# Reading a nanobody interface on Paraburkholderia RidA

The starting design is a 117-residue nanobody that sits across helices and neighbouring loops of its target, the enamine deaminase RidA from Paraburkholderia. All structures and binding effects here are computed, and none is measured.

Target sequence: MAHTTVDVGISRHIFKYSDALIIEPNQRWYITSGTPGMDKNGNLPDGIEAQARLAWGNILEGLEKAGMGPQNIVKVVSTLINKDDIQTYGRVRAEILGDVRPAFMLSVVNQMVNPRMLVEVEVFAAGK

Starting nanobody: QVQLQESGGGLVQPGGSLRLSCAASGSTSDINNAGWYRQAPGKQREPVAISLGRRYTNYAEPVKGRFTISRDNAQNKVYLQMNSLKPEDTAVYYCWLIKYTDAVLSWGQGTQVTVSS

This is the structural model for those sequences.
């Protein structure tokens, strides 16, 4: 097992994630840039649900090329621009991650590099 | 724009099987993300299965091991194979998808699945 979850008693009050993870030595690491819900032509679909699903699709494509999957994800950093999108984004992320419980960080900021970006996601993954 | 049409629903006895199909039409290619939702009478719409990227799939806990999502990008089709059906699987099933290019979240109109003896 590449990692061990650590329960501090906080995450259970917020969302389905782990308070912390311990990563075993000698892992391959896969780390993304901030990944938007952007298609291959550089277009951003309307709405948080579409952008969230596409952002995670882009992330999973990259993981697959690295020989990894969602079970390798140990940290997810999510950045939104609308506080009203948190619940919808959280549901989409949970649907995609299933039983995987990485460490999470989510923040709401004023704007991203492209003002039409509603979400960007950064993923850290570890495995053999 | 992509338009979606579900088919393959119907009435089936408990323990039976159905295969739902979702045909995408219009200017479609390279389906990136697709999935199925369902809505039972008096309940909120809930996720059933997703297919992301080339090979990743995931399932809601109540259907895990019984349902299989698949897709045929060449024919622009998404499928849901439903085995060992139970009365609680009774719902309208909706497909959705997003393409890699000219991305728009598209939803189908739904197909009724009824599991009853």
């Amino acid at each position: 097992m590449a990692h061990t979850t650590v329960d501090v008693g906080i995450s259970r009050h917020i969302f389905k994630y782990s308070d912390a993870l311990i990563i075993e030595p000698n892992q391959r690491w896969y780390i993304t840039s901030g990944t938007p819900g952007m298609d291959k032509n550089g277009n951003l679909p309307d709405g948080i649900e579409a952008q969230a699903r596409l952002a995670w699709g882009n992330i999973l494509e990259g993981l697959e090329k690295a020989g990894m999957g969602p079970q390798n994800i140990v940290k997810v950093v999510s950045t939104l621009i609308n506080k009203d999108d948190i619940q919808t984004y959280g549901r989409v992320r949970a649907e995609i991650l299933g039983d995987v419980r990485p460490a999470f960080m989510l923040s709401v900021v004023n704007q991203m590099v492209n003002p039409r970006m509603l979400v960007e996601v950064e993923v850290f993954a570890a495995g053999k | 724009q992509v338009q979606l049409q579900e088919s393959g629903g119907g009435l089936v006895q408990p323990g039976g099987s159905l295969r739902l199909s979702c045909a995408a039409s219009g200017s479609t290619s390279d389906i990136n993300n697709a999935g199925w939702y369902r809505q039972a009478p008096g309940k909120q719409r809930e996720p059933v299965a997703i297919s992301l990227g080339r090979r990743y799939t995931n399932y809601a806990e109540p259907v895990k091991g019984r349902f299989t999502i698949s897709r045929d990008n060449a024919q622009n089709k998404v499928y849901l194979q439903m085995n060992s059906l139970k009365p609680e699987d009774t719902a309208v099933y909706y497909c959705w998808l997003i393409k890699y290019t000219d991305a728009v979240l598209s939803w189908g109109q739904g197909t009724q699945v009824t599991v009853s003896s």

Numbering is sequential along each chain, with no antibody scheme. CDR2 covers target L60, E64, P70 and I96, while CDR1 meets target R53 and L54. CDR3 stretches from the target helix around A50 to the loop carrying D39, K40 and N41. The framework joins in, with binder Y37 hydrogen-bonding to target R53 and E95.

Each candidate is made from, and compared with, the best design so far, called the template.

## CDR3 and the CDR2 turn

The first candidate carries D102E in CDR3, where the aspartate's backbone hydrogen-bonds to target D39. Predicted binding is reduced. No reliable pose emerges, and a backbone contact does not explain why side-chain length should matter.

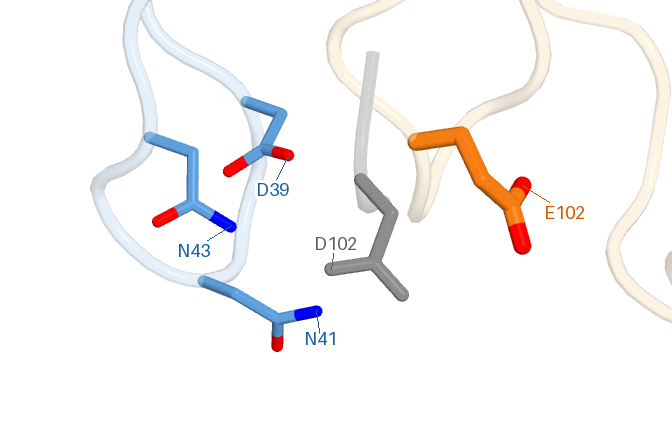
Binder D102E beside target D39, N41 and N43, with the old side chain in gray, the new one in orange and target residues in blue. These views use one predicted model apiece and draw its polar contacts as dashes; the description keeps to bonds found in a majority of the models.

G53Q adds a side chain to a CDR2 glycine that only grazes target E64. The modelled interaction gets much weaker, and the nanobody cannot be placed with confidence. Glutamine may be too long for the space beside the helix.

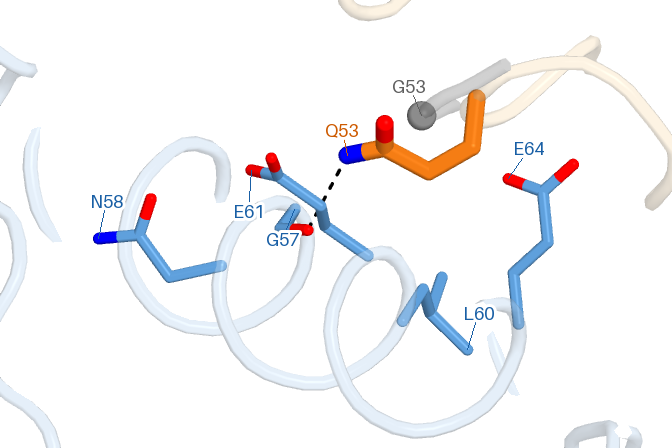
Binder G53Q with target G57, L60, E61 and E64.

Y100L and L105I come together in CDR3. The tyrosine lies against target K40 and E61 and hydrogen-bonds to that glutamate, while the leucine rests on target E49 and A50. This candidate is predicted to bind far worse. Its pose is uncertain, and either mutation could be responsible.

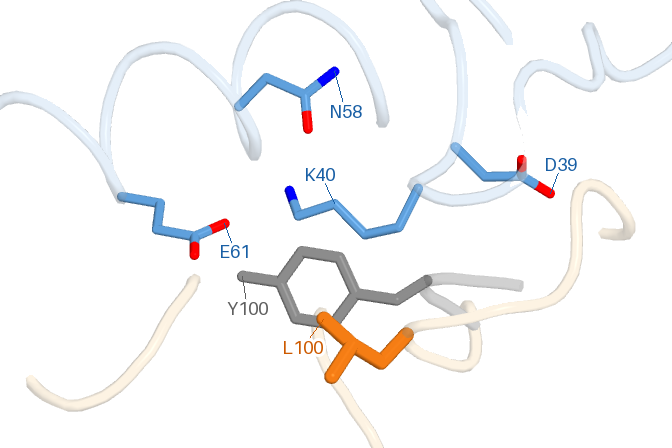
Binder Y100L with target D39, K40, N58 and E61.

Y100N, on its own, replaces the same tyrosine between target K40 and E61 with a small amide. Predicted binding is greatly improved, and this becomes the template. N100 still touches target K40 and now makes a backbone-to-backbone hydrogen bond with it. Its contact with target E61 is gone, as is that of binder I50 with target E95. The smaller residue probably lets CDR3 settle against the target loop, which may be worth more than the tyrosine's hydrogen bond.

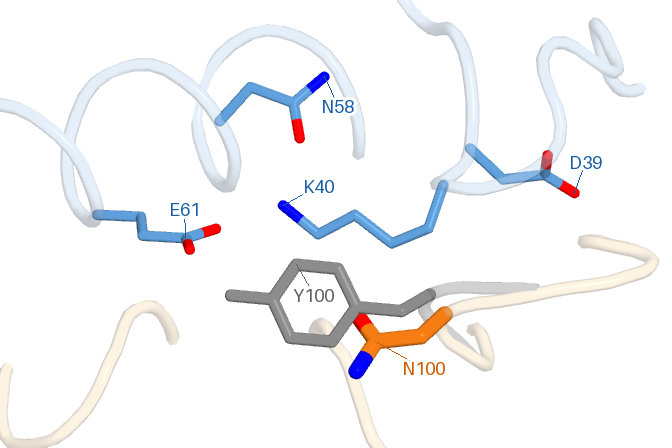
Binder Y100N with target D39, K40, N58 and E61.

With N100 in place, G53K puts a positive charge where glycine brushes target E64. The mutation is predicted to be strongly deleterious, leaving no dependable pose. Lysine looks like a match for target E61 and E64, but as with glutamine, lack of room may matter more.

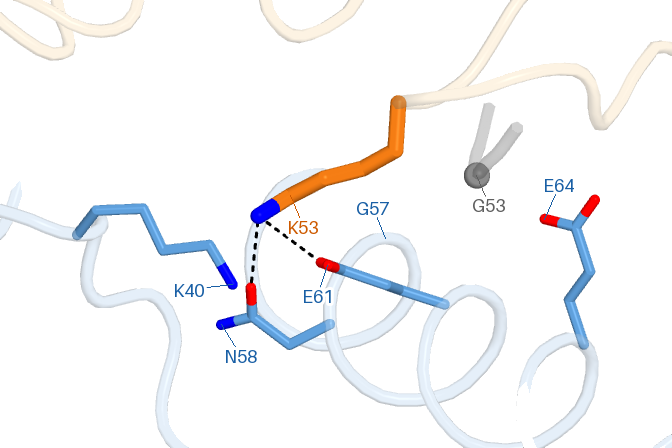
Binder G53K with target K40, G57, E61 and E64.

V104L enlarges a CDR3 residue in marginal contact with target P45. The modelled interaction gets far weaker. Leucine touches the proline just as lightly, so the contacts offer no explanation.

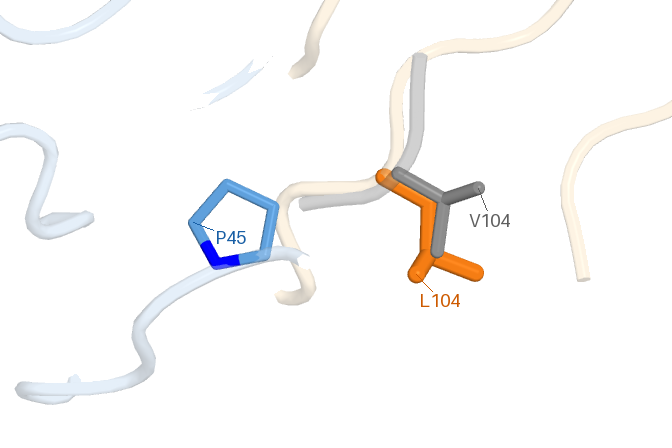
Binder V104L beside target P45.

Another candidate combines G53V, at the glycine skimming target E64, with T101N, at a threonine resting on target N41. Predicted binding is sharply reduced. V53 reaches target L60 and E61, and binder I50 and A103 pick up target E95 and N43, respectively. However, the backbones of binder R54 and R55 lose their hydrogen bonds to target E64, binder N32 leaves target L54, and N101 hardly meets the target loop. Branched valine may push the CDR2 turn out of position, though its effect cannot be separated from that of T101N.

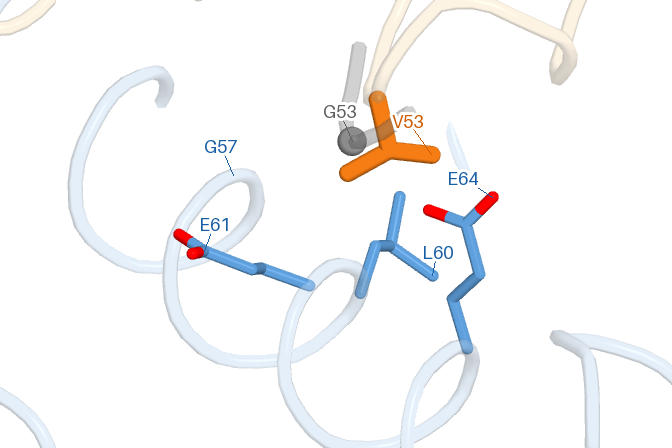
Binder G53V with target G57, L60, E61 and E64.

D102E returns on the N100 template, where the aspartate's backbone still bonds to target D39. It is again predicted to bind worse. The hydrogen bond survives in the model, so the cause is unclear. Perhaps the longer side chain places its charge less comfortably near target D39.

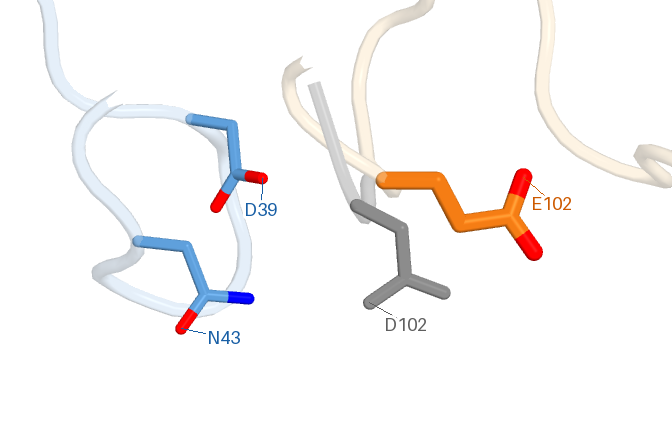
Binder D102E with target D39 and N43.

## The helical face and the loop beside it

D102V and L105T alter both the residue whose backbone holds target D39 and the leucine covering target E49 and A50. The pair is predicted to be highly deleterious, with no trustworthy pose. Threonine may cover the helix poorly, or valine may strain the CDR3 backbone.

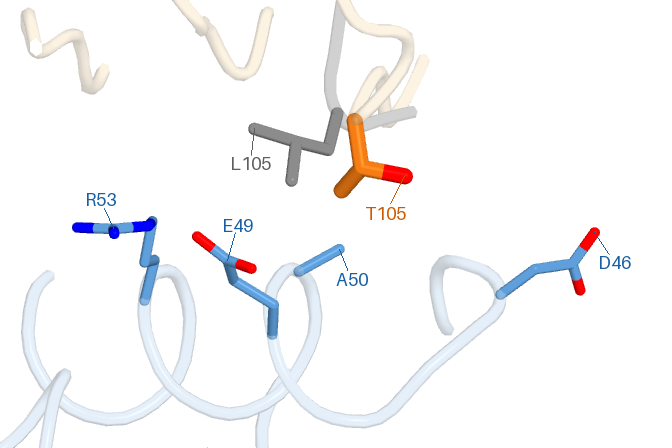
Binder L105T with target D46, E49, A50 and R53.

N32L changes a CDR1 contact with target L54 and comes with Y56N in CDR2. That tyrosine lies on target L60, P70 and I96, hydrogen-bonds to the backbone of I96, and uses its own backbone to bond to target E64. The modelled interaction becomes much weaker, and the placement is unreliable. Removing a ring from a hydrophobic patch is a plausible cause, although Y56N is not tested alone.

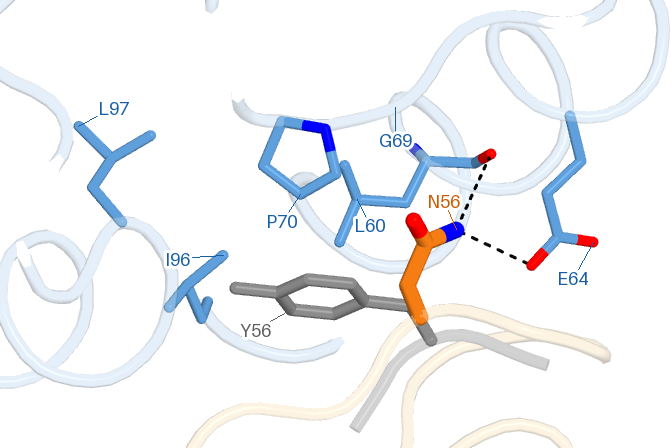
Binder Y56N with target L60, E64, P70 and I96.

G53A and T101R revisit the glycine at the edge of target E64 and the threonine against target N41. Predicted binding is improved, and both join N100 in the template. A53 nestles against target L60 and E64. R101 lies along target K40 and N41 and hydrogen-bonds to N41, as binder D102 now does too. A methyl group seems to fit where larger groups crowd the turn, and arginine offers reach and hydrogen-bond donors. Either mutation, or both, could supply the gain.

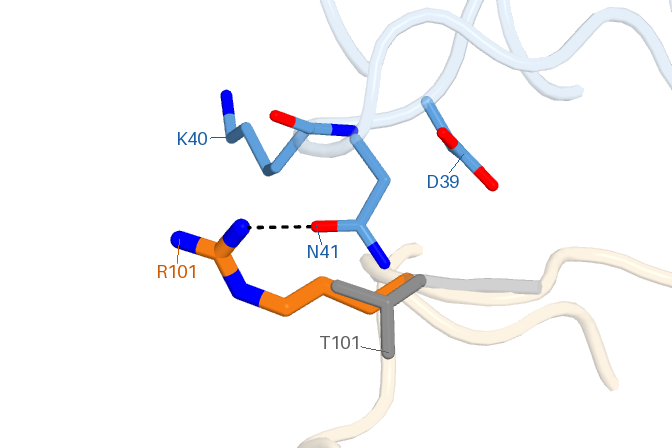
Binder T101R with target D39, K40 and N41.

Next come Y56I and L105F. The tyrosine covers target L60 and P70 and bonds to the backbone of target I96, while the leucine sits on target E49 and A50. The candidate is predicted to bind much worse and has no convincing pose. Hydrophobicity alone seems insufficient: isoleucine cannot make the tyrosine's side-chain hydrogen bond, and phenylalanine may be too bulky at 105.

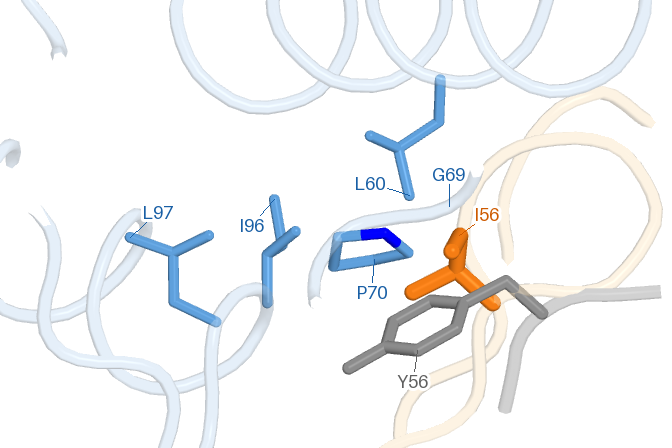
Binder Y56I, overlaid on the template's pose, with target L60, P70 and I96.

## Around target R53, L54 and L60

N32Q lengthens the residue touching target L54, while I98R replaces a CDR3 isoleucine lying on target A50 and L54. Predicted binding is greatly reduced, and new contacts cannot be assigned reliably. Arginine would bring charge to a nonpolar spot near target R53, which makes it a suspect without clearing N32Q.

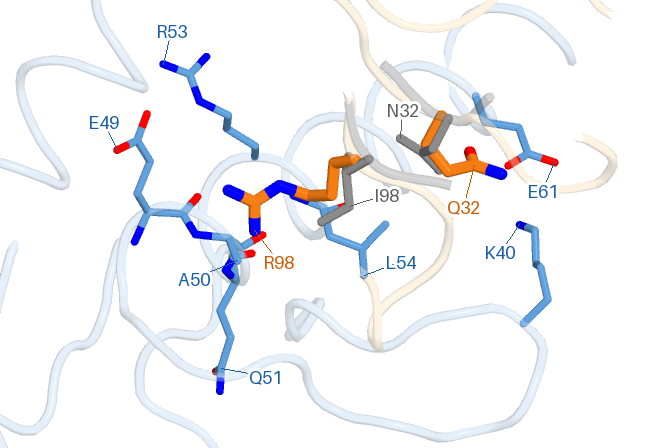
Binder I98R and N32Q, overlaid on the template's pose, with target A50, R53, L54 and E61.

W96D swaps the tryptophan against target R53 for an acid, and R101Q replaces the arginine that touches target K40 and bonds to N41. Together they are predicted to be strongly deleterious, and the pose is left in doubt. Aspartate could in principle pair with target R53, but it is probably too short to replace a broad ring. Glutamine may also give up some contact with the loop.

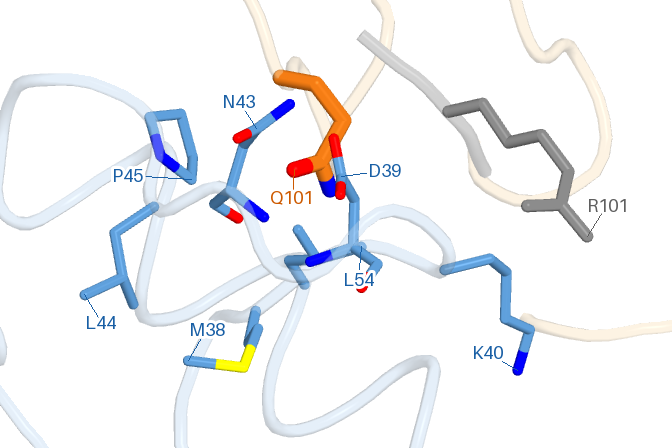
Binder R101Q, overlaid on the template's pose, with target D39, K40, N43 and P45.

N32F changes the asparagine on target L54, and L52M changes a CDR2 leucine on target L60 and I96. The modelled interaction gets stronger, and both mutations enter the template. F32 spreads over target L54, G57, N58 and E61, while M52 keeps the leucine's partners and adds target W56. Binder I50 and I98 regain target E95 and R53, respectively, and binder A53 shifts from target E64 to E61. Binder N33 stops packing against target R53 but still bonds to its backbone.

The ring probably fills the shallow space over target G57, and flexible methionine may reach further into the hydrophobic patch. Their separate contributions are unknown.

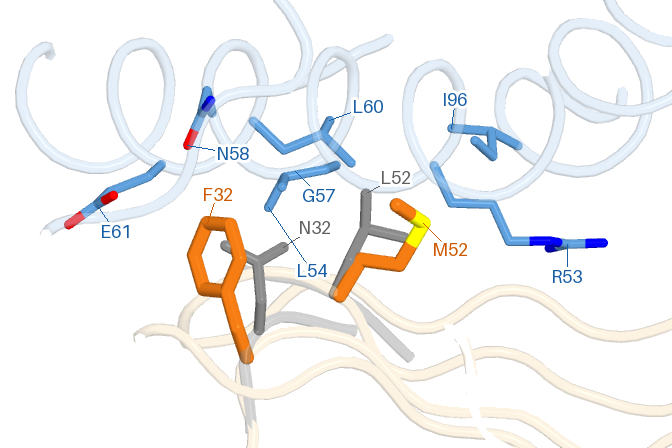
Binder L52M and N32F with target L54, G57, N58, L60, E61 and I96.

## The whole interface

The best design overall carries N32F, L52M, G53A, Y100N and T101R. It is predicted to bind far better than the start, and its interface is modelled with confidence.

Final nanobody: QVQLQESGGGLVQPGGSLRLSCAASGSTSDIFNAGWYRQAPGKQREPVAISMARRYTNYAEPVKGRFTISRDNAQNKVYLQMNSLKPEDTAVYYCWLIKNRDAVLSWGQGTQVTVSS

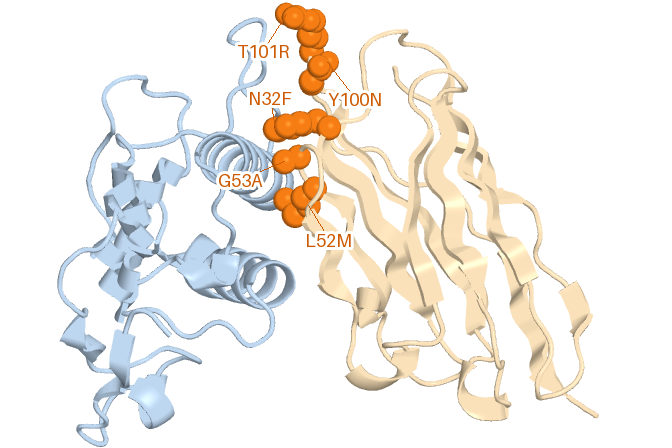
The final complex, with the target in pale blue, the binder in pale orange and side chains that differ from the start as orange spheres.

On the target's helices, the predictions favor well-fitted nonpolar and aromatic side chains. Binder F32 lies over target L54 and G57, and binder I50, M52 and Y56 cover the region around target L60 and I96. Binder W96, I98 and L105 occupy the stretch from target E49 to R53. Position 53 appears to need a very small residue, alanine or glycine, beside the backbone hydrogen bonds to target E64. Binder N33, Y37 and N58 supply polar anchors to target R53 and E95, though no candidate tests them.

At the target loop from D39 to N41, the predictions favor backbone hydrogen bonds and polar side chains: a compact asparagine at binder position 100, which is the best-supported single mutation, along with arginine at 101 and aspartate at 102.

They argue against long side chains at binder position 53, glutamate at 102 and leucine at 104. They also favor keeping binder Y56, W96, I98 and L105 and avoiding valine at 53, although that evidence comes only from paired mutations.